# Shaping a nanobody against a bacterial DUF1642 protein

A loop phenylalanine stood out at the site where a nanobody met its target, a bacterial DUF1642 domain-containing protein. All structures and outcomes here were computed rather than measured, so each verdict on binding is a prediction from a modeled interface.

Target sequence: VDAVSNGYKVKKEQLYKVVIDHKYLVQLFSGRTDARLVEYEELTNWHDSAYKLTESVIKSIDERYWPFAVKVEG

Starting nanobody: QVQLVESGGGLVQAGGSLRLACIASGRTSSILAEAWFRQAPGKEREFVAAILWSGGSTYYGESVKGRFTISRDNAKNTVYLQMNRLKPEDTAVYFCAAITKDRQPDENDESYSFWGQGTQVTVSS

Computed backbone of the complex, before any changes:
């Protein structure tokens, strides 16, 4: 449900982690499609916005990643 | 704790080339990416190019793609911007900037924590 105040709409987008063969997809540069699969232990080397991604970002990188998306709880 | 110093700016005729350098010092191990931005008089700062510290991936603003090349010399902690086929609209102060791993690299100048003082590039017709 959108909250409408002062003519603005606030949308809450679901975030996902893409997990393939025990590795996690990391977007290397915001707004670009470069990505790398990394080990779970390497995720702490990245800001979480690099791997907690929206559906649209995942598909923009490669639509074939979408079936491997797992919802981020919370 | 990271210091950046630019060099290589100057006056060049349209169609010419320049190479800018950015030397990093201090706690350089914390750097995730280095980028060049430029600012022309009366305009907002514009993203030019970036290079990731690890892996060497490069990214370009649309207006410079195919003409500018960013590269890095790890041994010298130096990032270069090779600018070819220069146009008068490339005239600007060029700034080197660095982002650490507390932010994801992007084109937004607000994401970059460390900045050089800038070097003037002037392209005459």
């Amino acid at each position: 449900v959108d909250a409408v105040s002062n003519g603005y709409k606030v949308k809450k987008e679901q975030l996902y982690k893409v997990v393939i063969d025990h590795k996690y997809l990391v977007q290397l540069f915001s707004g670009r499609t470069d990505a790398r699969l990394v080990e779970y232990e390497e995720l702490t080397n990245w800001h979480d916005s690099a791997y907690k991604l929206t559906e649209s970002v995942i598909k923009s990188i490669d639509e074939r990643y979408w079936p491997f998306a797992v919802k981020v709880e919370g | 704790q990271v210091q950046l110093v630019e060099s290589g700016g100057g006056l060049v005729q349209a169609g010419g080339s320049l190479r800018l350098a950015c030397i990093a010092s201090g706690r350089t191990s914390s750097i995730l990416a280095e980028a060049w931005f430029r600012q022309a008089p009366g305009k907002e700062r514009e993203f030019v190019a970036a290079i990731l510290w690890s892996g060497g991936s490069t990214y370009y603003g649309e207006s410079v793609k195919g003409r500018f090349t960013i590269s890095r010399d790890n041994a010298k902690n130096t990032v270069y911007l090779q600018m070819n086929r220069l146009k008068p609209e490339d005239t600007a102060v060029y700034f080197c900037a660095a982002i650490t791993k507390d932010r994801q690299p992007d084109e937004n100048d607000e994401s970059y924590s460390f900045w050089g003082q800038g070097t003037q590039v002037t392209v005459s017709s």

That residue, target Phe29, lay against the binder's framework Phe47, CDR2 residues Ala50 and Tyr59, and CDR3 residues Pro105 and Glu107. Numbering is sequential along each chain and follows no antibody scheme. Each round altered the working design, the best so far, and its swaps were kept only if the variant ranked higher.

## Round 1: Pro105→Ile + Glu107→Phe

Both CDR3 residues touched target Phe29. Pro105 also shared a backbone hydrogen bond with target Ser30, while Glu107 formed a salt bridge with target Arg32. Computed binding went down sharply, and no reliable complex emerged. Losing proline's rigidity or the charge pair could have been responsible.

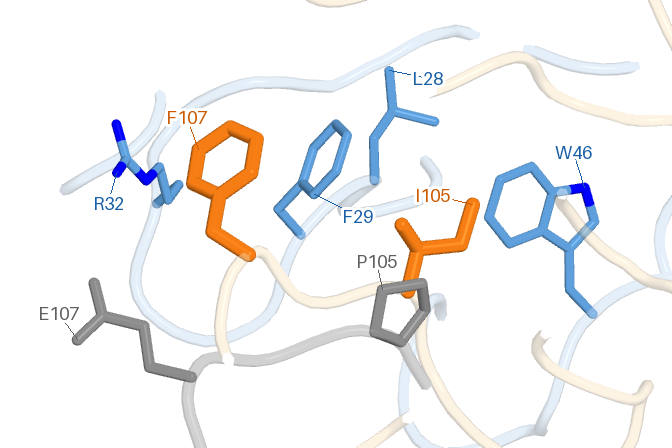
Pro105→Ile + Glu107→Phe near target Leu28, Phe29, Arg32 and Trp46, with old side chains gray, new ones orange and target residues blue. The close-ups each come from a single predicted structure, whose polar contacts are dashed; the description keeps to bonds found in a majority of the models.

## Round 2: Gly55→Leu

Gly55, in CDR2, had no consistent contact with the target. The variant ranked higher and became the working design. Leucine reached target Leu28, Arg36 and Trp46, probably burying nonpolar surface that glycine, with no side chain, had left uncovered.

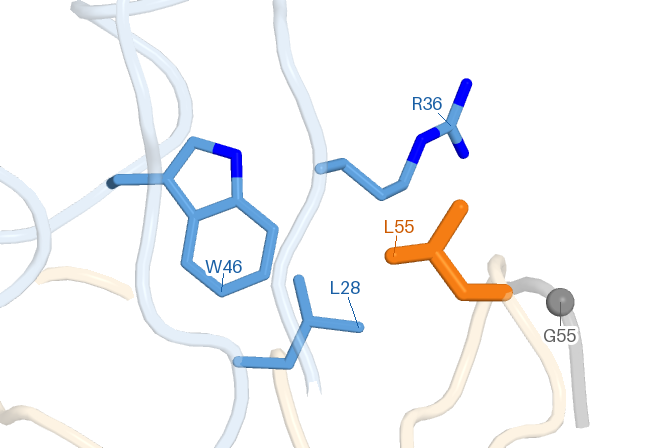
Gly55→Leu beside target Leu28, Arg36 and Trp46.

## Round 3: Leu32→Glu + Tyr59→Trp

Leu32 in CDR1 rested on target Trp46. Tyr59 in CDR2 touched target Phe29, Arg32 and Asp34, hydrogen-bonding to the last. The predicted effect was negative. Tryptophan kept tyrosine's contacts and added target Leu28, but Glu32 only grazed the target's Trp46. Elsewhere, binder Leu55 left target Leu28, and binder Asp102 gained a backbone hydrogen bond to target His47. Trading hydrophobic packing for a charge at position 32 was a plausible cost.

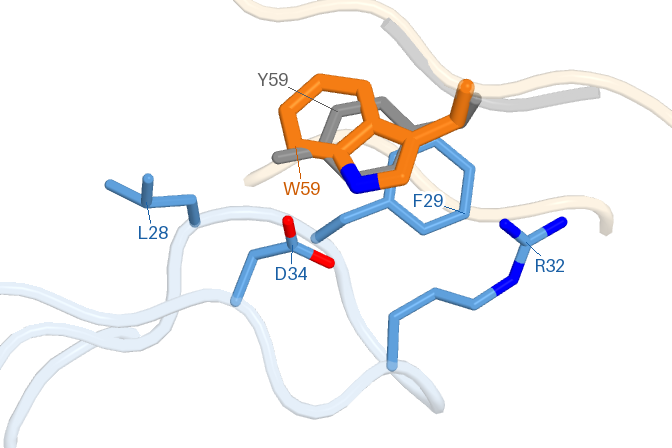
Tyr59→Trp beside target Leu28, Phe29, Arg32 and Asp34.

## Round 4: Asp102→Glu + Gln104→Asn

In CDR3, Asp102 brushed target His47, while Gln104 hydrogen-bonded to the backbone of target Gln27 and touched target Ser30 and Ala50. The calculation disfavored the pair. Glu102 made a backbone hydrogen bond to target His47, and Asn104 bonded to target Ser30 instead of Gln27. Asparagine, one carbon shorter than glutamine, may have been unable to reach the original partner.

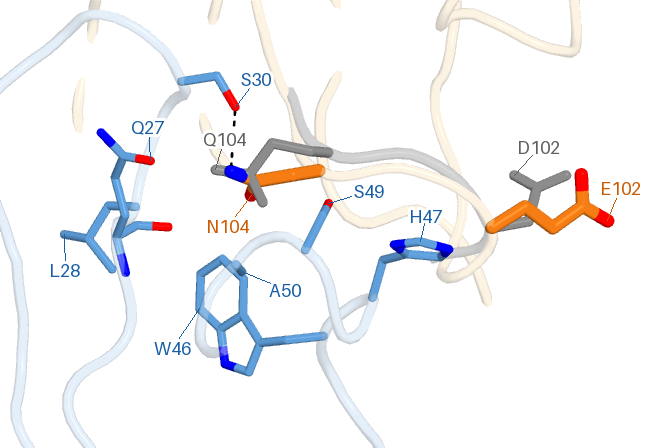
Asp102→Glu + Gln104→Asn among target residues including Gln27, Ser30, His47 and Ala50.

## Round 5: Lys101→Asn + Asp106→Val

Lys101 and Asp106 of CDR3 lay against target Asn45 and Ser30, respectively. This variant ranked far lower and could not be placed on the target with confidence. Shortening the lysine or introducing a branched valine may have unsettled the loop.

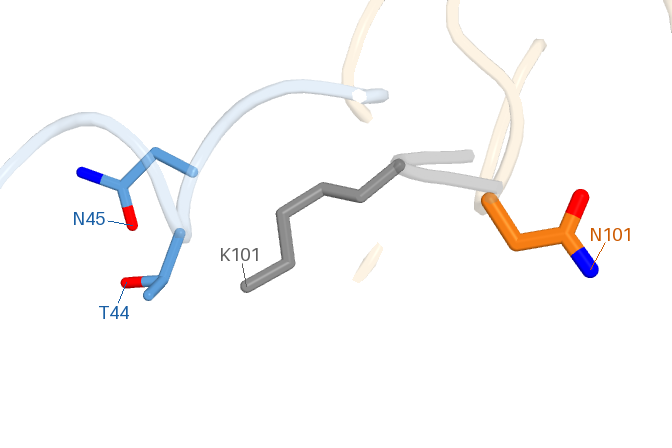
Lys101→Asn near target Thr44 and Asn45, with the variant laid onto the earlier design's pose.

## Round 6: Pro105→Asp + Asp106→Thr

These CDR3 neighbors met the target loop, Pro105 through Phe29 and the Ser30 backbone, and Asp106 through Ser30. The predicted effect was strongly negative, leaving the binding geometry uncertain. As in round 1, proline's constraint was gone, and a carboxylate would be expected to suit an aromatic neighbor poorly. Threonine's share of the loss remained unknown.

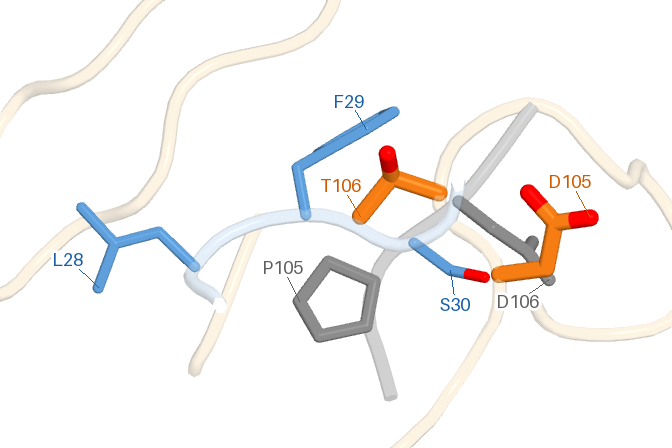
Pro105→Asp + Asp106→Thr, superimposed on the earlier design's pose, near target Leu28, Phe29 and Ser30.

## Round 7: Tyr59→Leu + Gln104→Trp

Tyr59 in CDR2 contacted target Phe29, Arg32 and Asp34, and Gln104 in CDR3 contacted target Gln27, Ser30 and Ala50. Computed binding went up, and both swaps entered the working design.

Trp104 preserved the hydrogen bond to the target's Gln27 backbone while spreading across Gln27, Phe29, Ser30, Trp46, Ser49 and Ala50. Leu59 kept target Phe29 and Arg32 but gave up Asp34. The surroundings shifted too: binder Phe47 and Ala50 left target Phe29, binder Leu52 gained target Phe29 and Trp46, and binder Leu55 exchanged target Leu28 for Glu42. Tryptophan's combination of a broad ring and a hydrogen-bond donor offered a likely explanation, although neither swap was tested alone.

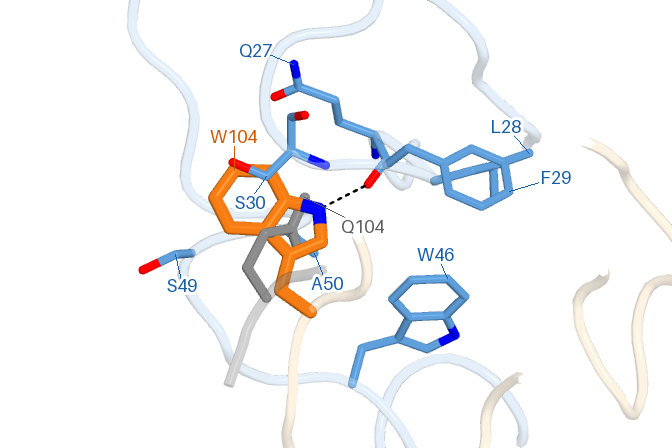
Gln104→Trp among target Gln27, Leu28, Phe29, Ser30, Trp46, Ser49 and Ala50.

## Round 8: Arg103→Lys + Pro105→Thr

In CDR3, Arg103 and Pro105 made backbone-to-backbone hydrogen bonds with target His47 and Ser30, respectively, and the proline touched target Phe29 and Trp46. The pair was heavily disfavored, with no dependable pose. Lysine conserved the charge, so suspicion again fell on losing proline, though the arginine may also have mattered.

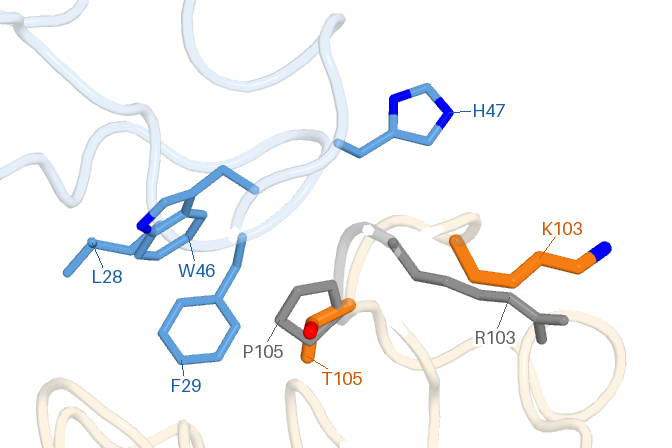
Arg103→Lys + Pro105→Thr near target Leu28, Phe29, Trp46 and His47.

## Round 9: Arg103→Trp

The only contact of binder Arg103 was its backbone bond to target His47. Computed binding fell steeply, and the model settled on no convincing complex. A backbone contact did not explain such sensitivity to the side chain. Perhaps arginine supported the shape of CDR3, or tryptophan was too bulky.

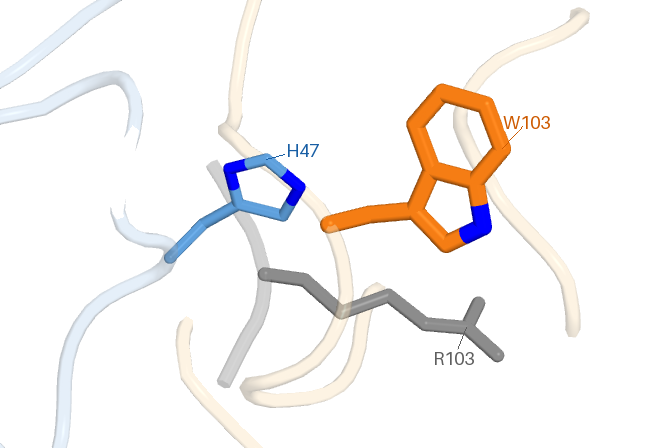
Arg103→Trp beside target His47.

## Round 10: Leu32→Met

Leu32 supplied CDR1's contact with target Trp46. The methionine variant ranked far lower. It still touched that ring, as binder Leu55 now did after leaving target Glu42, but the backbone bonds from binder Asp102 and Arg103 to target Asn45 and His47 disappeared. Leucine's particular shape may have braced CDR3 in a way that flexible methionine could not.

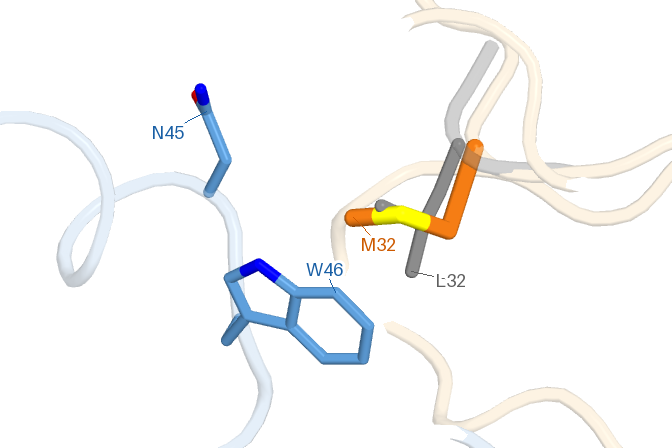
Leu32→Met beside target Asn45 and Trp46.

## Round 11: Leu52→Phe + Ser57→Ala

In CDR2, Leu52 nestled against target Leu28, Phe29 and Trp46, and Ser57 hydrogen-bonded to target Arg36. The calculation strongly disfavored these swaps. Both positions kept their neighbors, but alanine lost the hydrogen bond. Binder Leu55 also lost target Glu42, Arg103 its bond to target His47, and Trp104 its contact with target Trp46. The larger phenylalanine may have wedged the surfaces apart, compounding the missing hydroxyl.

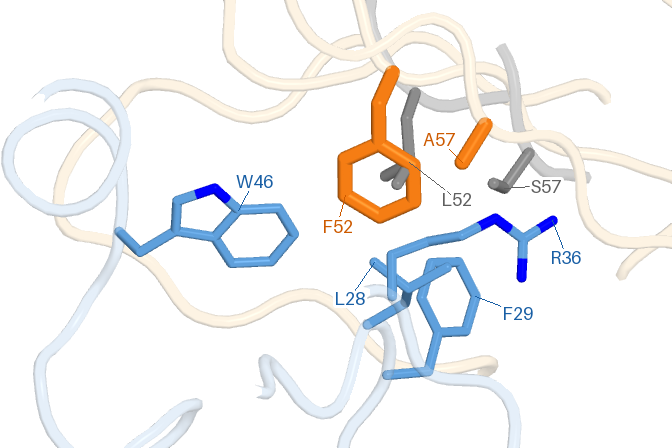
Leu52→Phe + Ser57→Ala near target Leu28, Phe29, Arg36 and Trp46.

## Round 12: Leu59→Ile + Lys101→Pro

Leu59 in CDR2 leaned on target Phe29 and Arg32, and Lys101 in CDR3 on target Asn45. Computed binding dropped far, and no trustworthy arrangement was found. Proline restricts the backbone and removes its amide hydrogen, which might have distorted CDR3, but isoleucine's different branching could also have contributed.

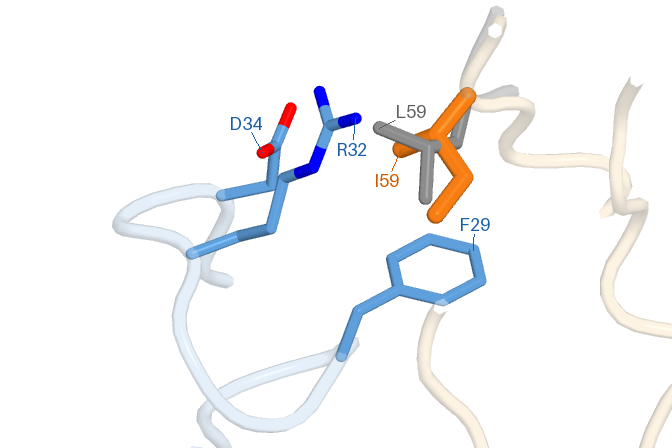
Leu59→Ile beside target Phe29, Arg32 and Asp34.

## Round 13: Lys101→Thr + Trp104→Leu

Within CDR3, Lys101 touched target Asn45, while Trp104 covered the patch between target Gln27 and Trp46. The predicted effect was large and negative, and the nanobody's placement became unclear. Leucine has neither tryptophan's breadth nor its side-chain donor, a likely handicap that could not be separated from the loss of lysine.

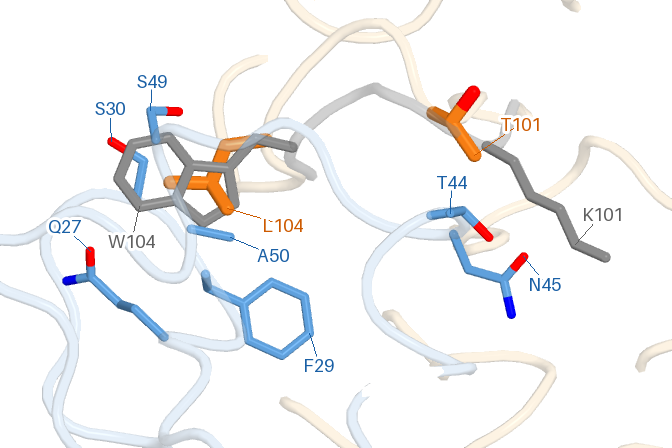
Lys101→Thr + Trp104→Leu among target residues including Gln27, Phe29, Ser30, Asn45 and Ala50.

## Round 14: Trp104→Phe

Binder Trp104 combined extensive packing with a hydrogen bond to the target's Gln27 backbone. With phenylalanine, the design ranked much lower and lacked a credible pose. This single swap suggested that aromatic character was insufficient, and that the indole's size, its NH group or both mattered.

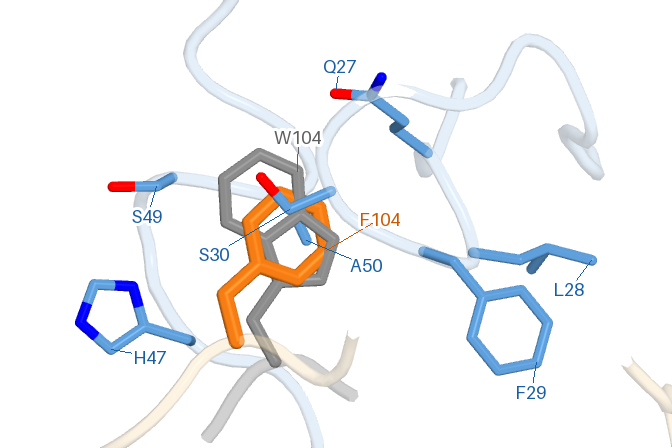
Trp104→Phe among target residues including Gln27, Phe29, Ser30, Ser49 and Ala50.

## Round 15: Ser57→Asp + Asp106→Ser

Ser57 in CDR2 hydrogen-bonded to target Arg36, and Asp106 in CDR3 touched target Ser30. The calculation favored the pair, and both joined the working design. Asp57 formed a salt bridge with target Arg36 and reached target Leu28. Ser106 kept its predecessor's contact, and binder Ala50 returned to target Phe29. The new charge pair was a plausible source of the gain, though its effect was not isolated.

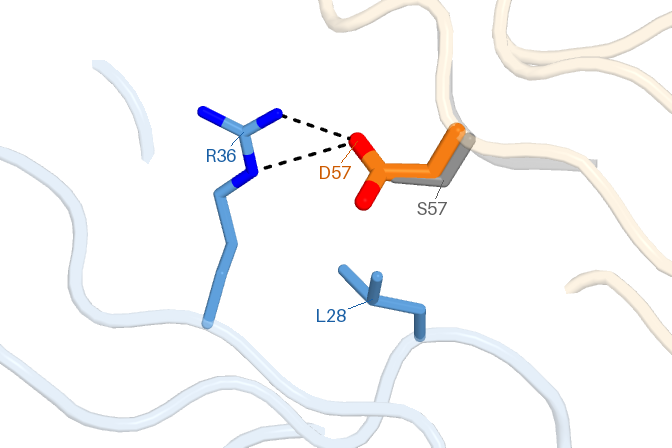
Ser57→Asp beside target Leu28 and Arg36.

## Round 16: Leu32→Val + Glu107→Pro

Leu32 in CDR1 sat against target Trp46, and Glu107 in CDR3 paired with target Arg32. Computed binding went down substantially. Val32 merely skimmed target Asn45, and Pro107 target Phe29 and Ser30. Binder Ser54 gained a hydrogen bond to target Glu42, but CDR3 lost its salt bridge, its backbone bonds to target Asn45 and His47, and Trp104's contact with target Trp46. The same backbone bonds had vanished in round 10, consistent with a bracing role for Leu32.

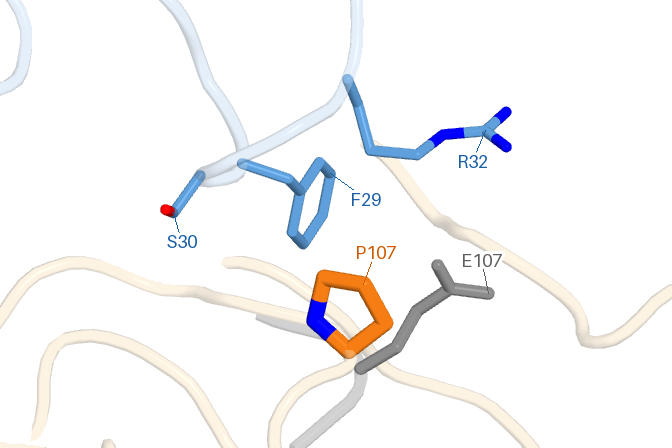
Glu107→Pro beside target Phe29, Ser30 and Arg32.

## The resulting design

The best design overall came from round 15 and carried Gly55→Leu + Ser57→Asp + Tyr59→Leu + Gln104→Trp + Asp106→Ser. It ranked far higher than the starting nanobody, and its interface was modeled with confidence.

Final sequence: QVQLVESGGGLVQAGGSLRLACIASGRTSSILAEAWFRQAPGKEREFVAAILWSLGDTLYGESVKGRFTISRDNAKNTVYLQMNRLKPEDTAVYFCAAITKDRWPSENDESYSFWGQGTQVTVSS

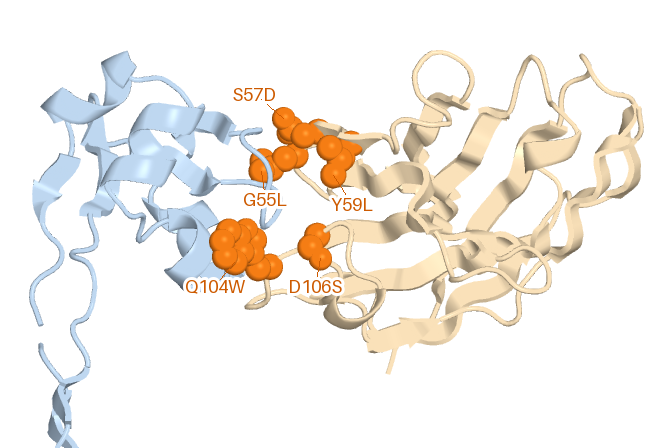
The whole final complex, with the target pale blue, the binder pale orange and side chains that differ from the start as orange spheres.

## What this target wants from a binder

The predictions favored close nonpolar packing around target Leu28, Phe29 and Trp46, supplied by binder leucines at 32, 52 and 59, alanine at 50, proline at 105 and tryptophan at 104. That tryptophan also hydrogen-bonded to the target's Gln27 backbone, and a leucine at binder position 55 extended the packing to target Arg36 and Glu42.

Around this core, the favored design placed acidic side chains at 57 and 107, opposite target Arg36 and Arg32. Its CDR3 backbone bonded to target Asn45, His47 and Ser30 through positions 102, 103 and 105, while Lys101 lay on target Asn45 and a small serine sufficed at 106.

The clearest swaps to avoid, each disfavored alone, were Leu32→Met, Arg103→Trp and Trp104→Phe. Replacing binder Lys101, Pro105 or Glu107, or enlarging Leu52, also accompanied large predicted losses, though only in paired swaps. Overall, the predictions favored added packing and complementary charge that left the CDR3 backbone bonds intact.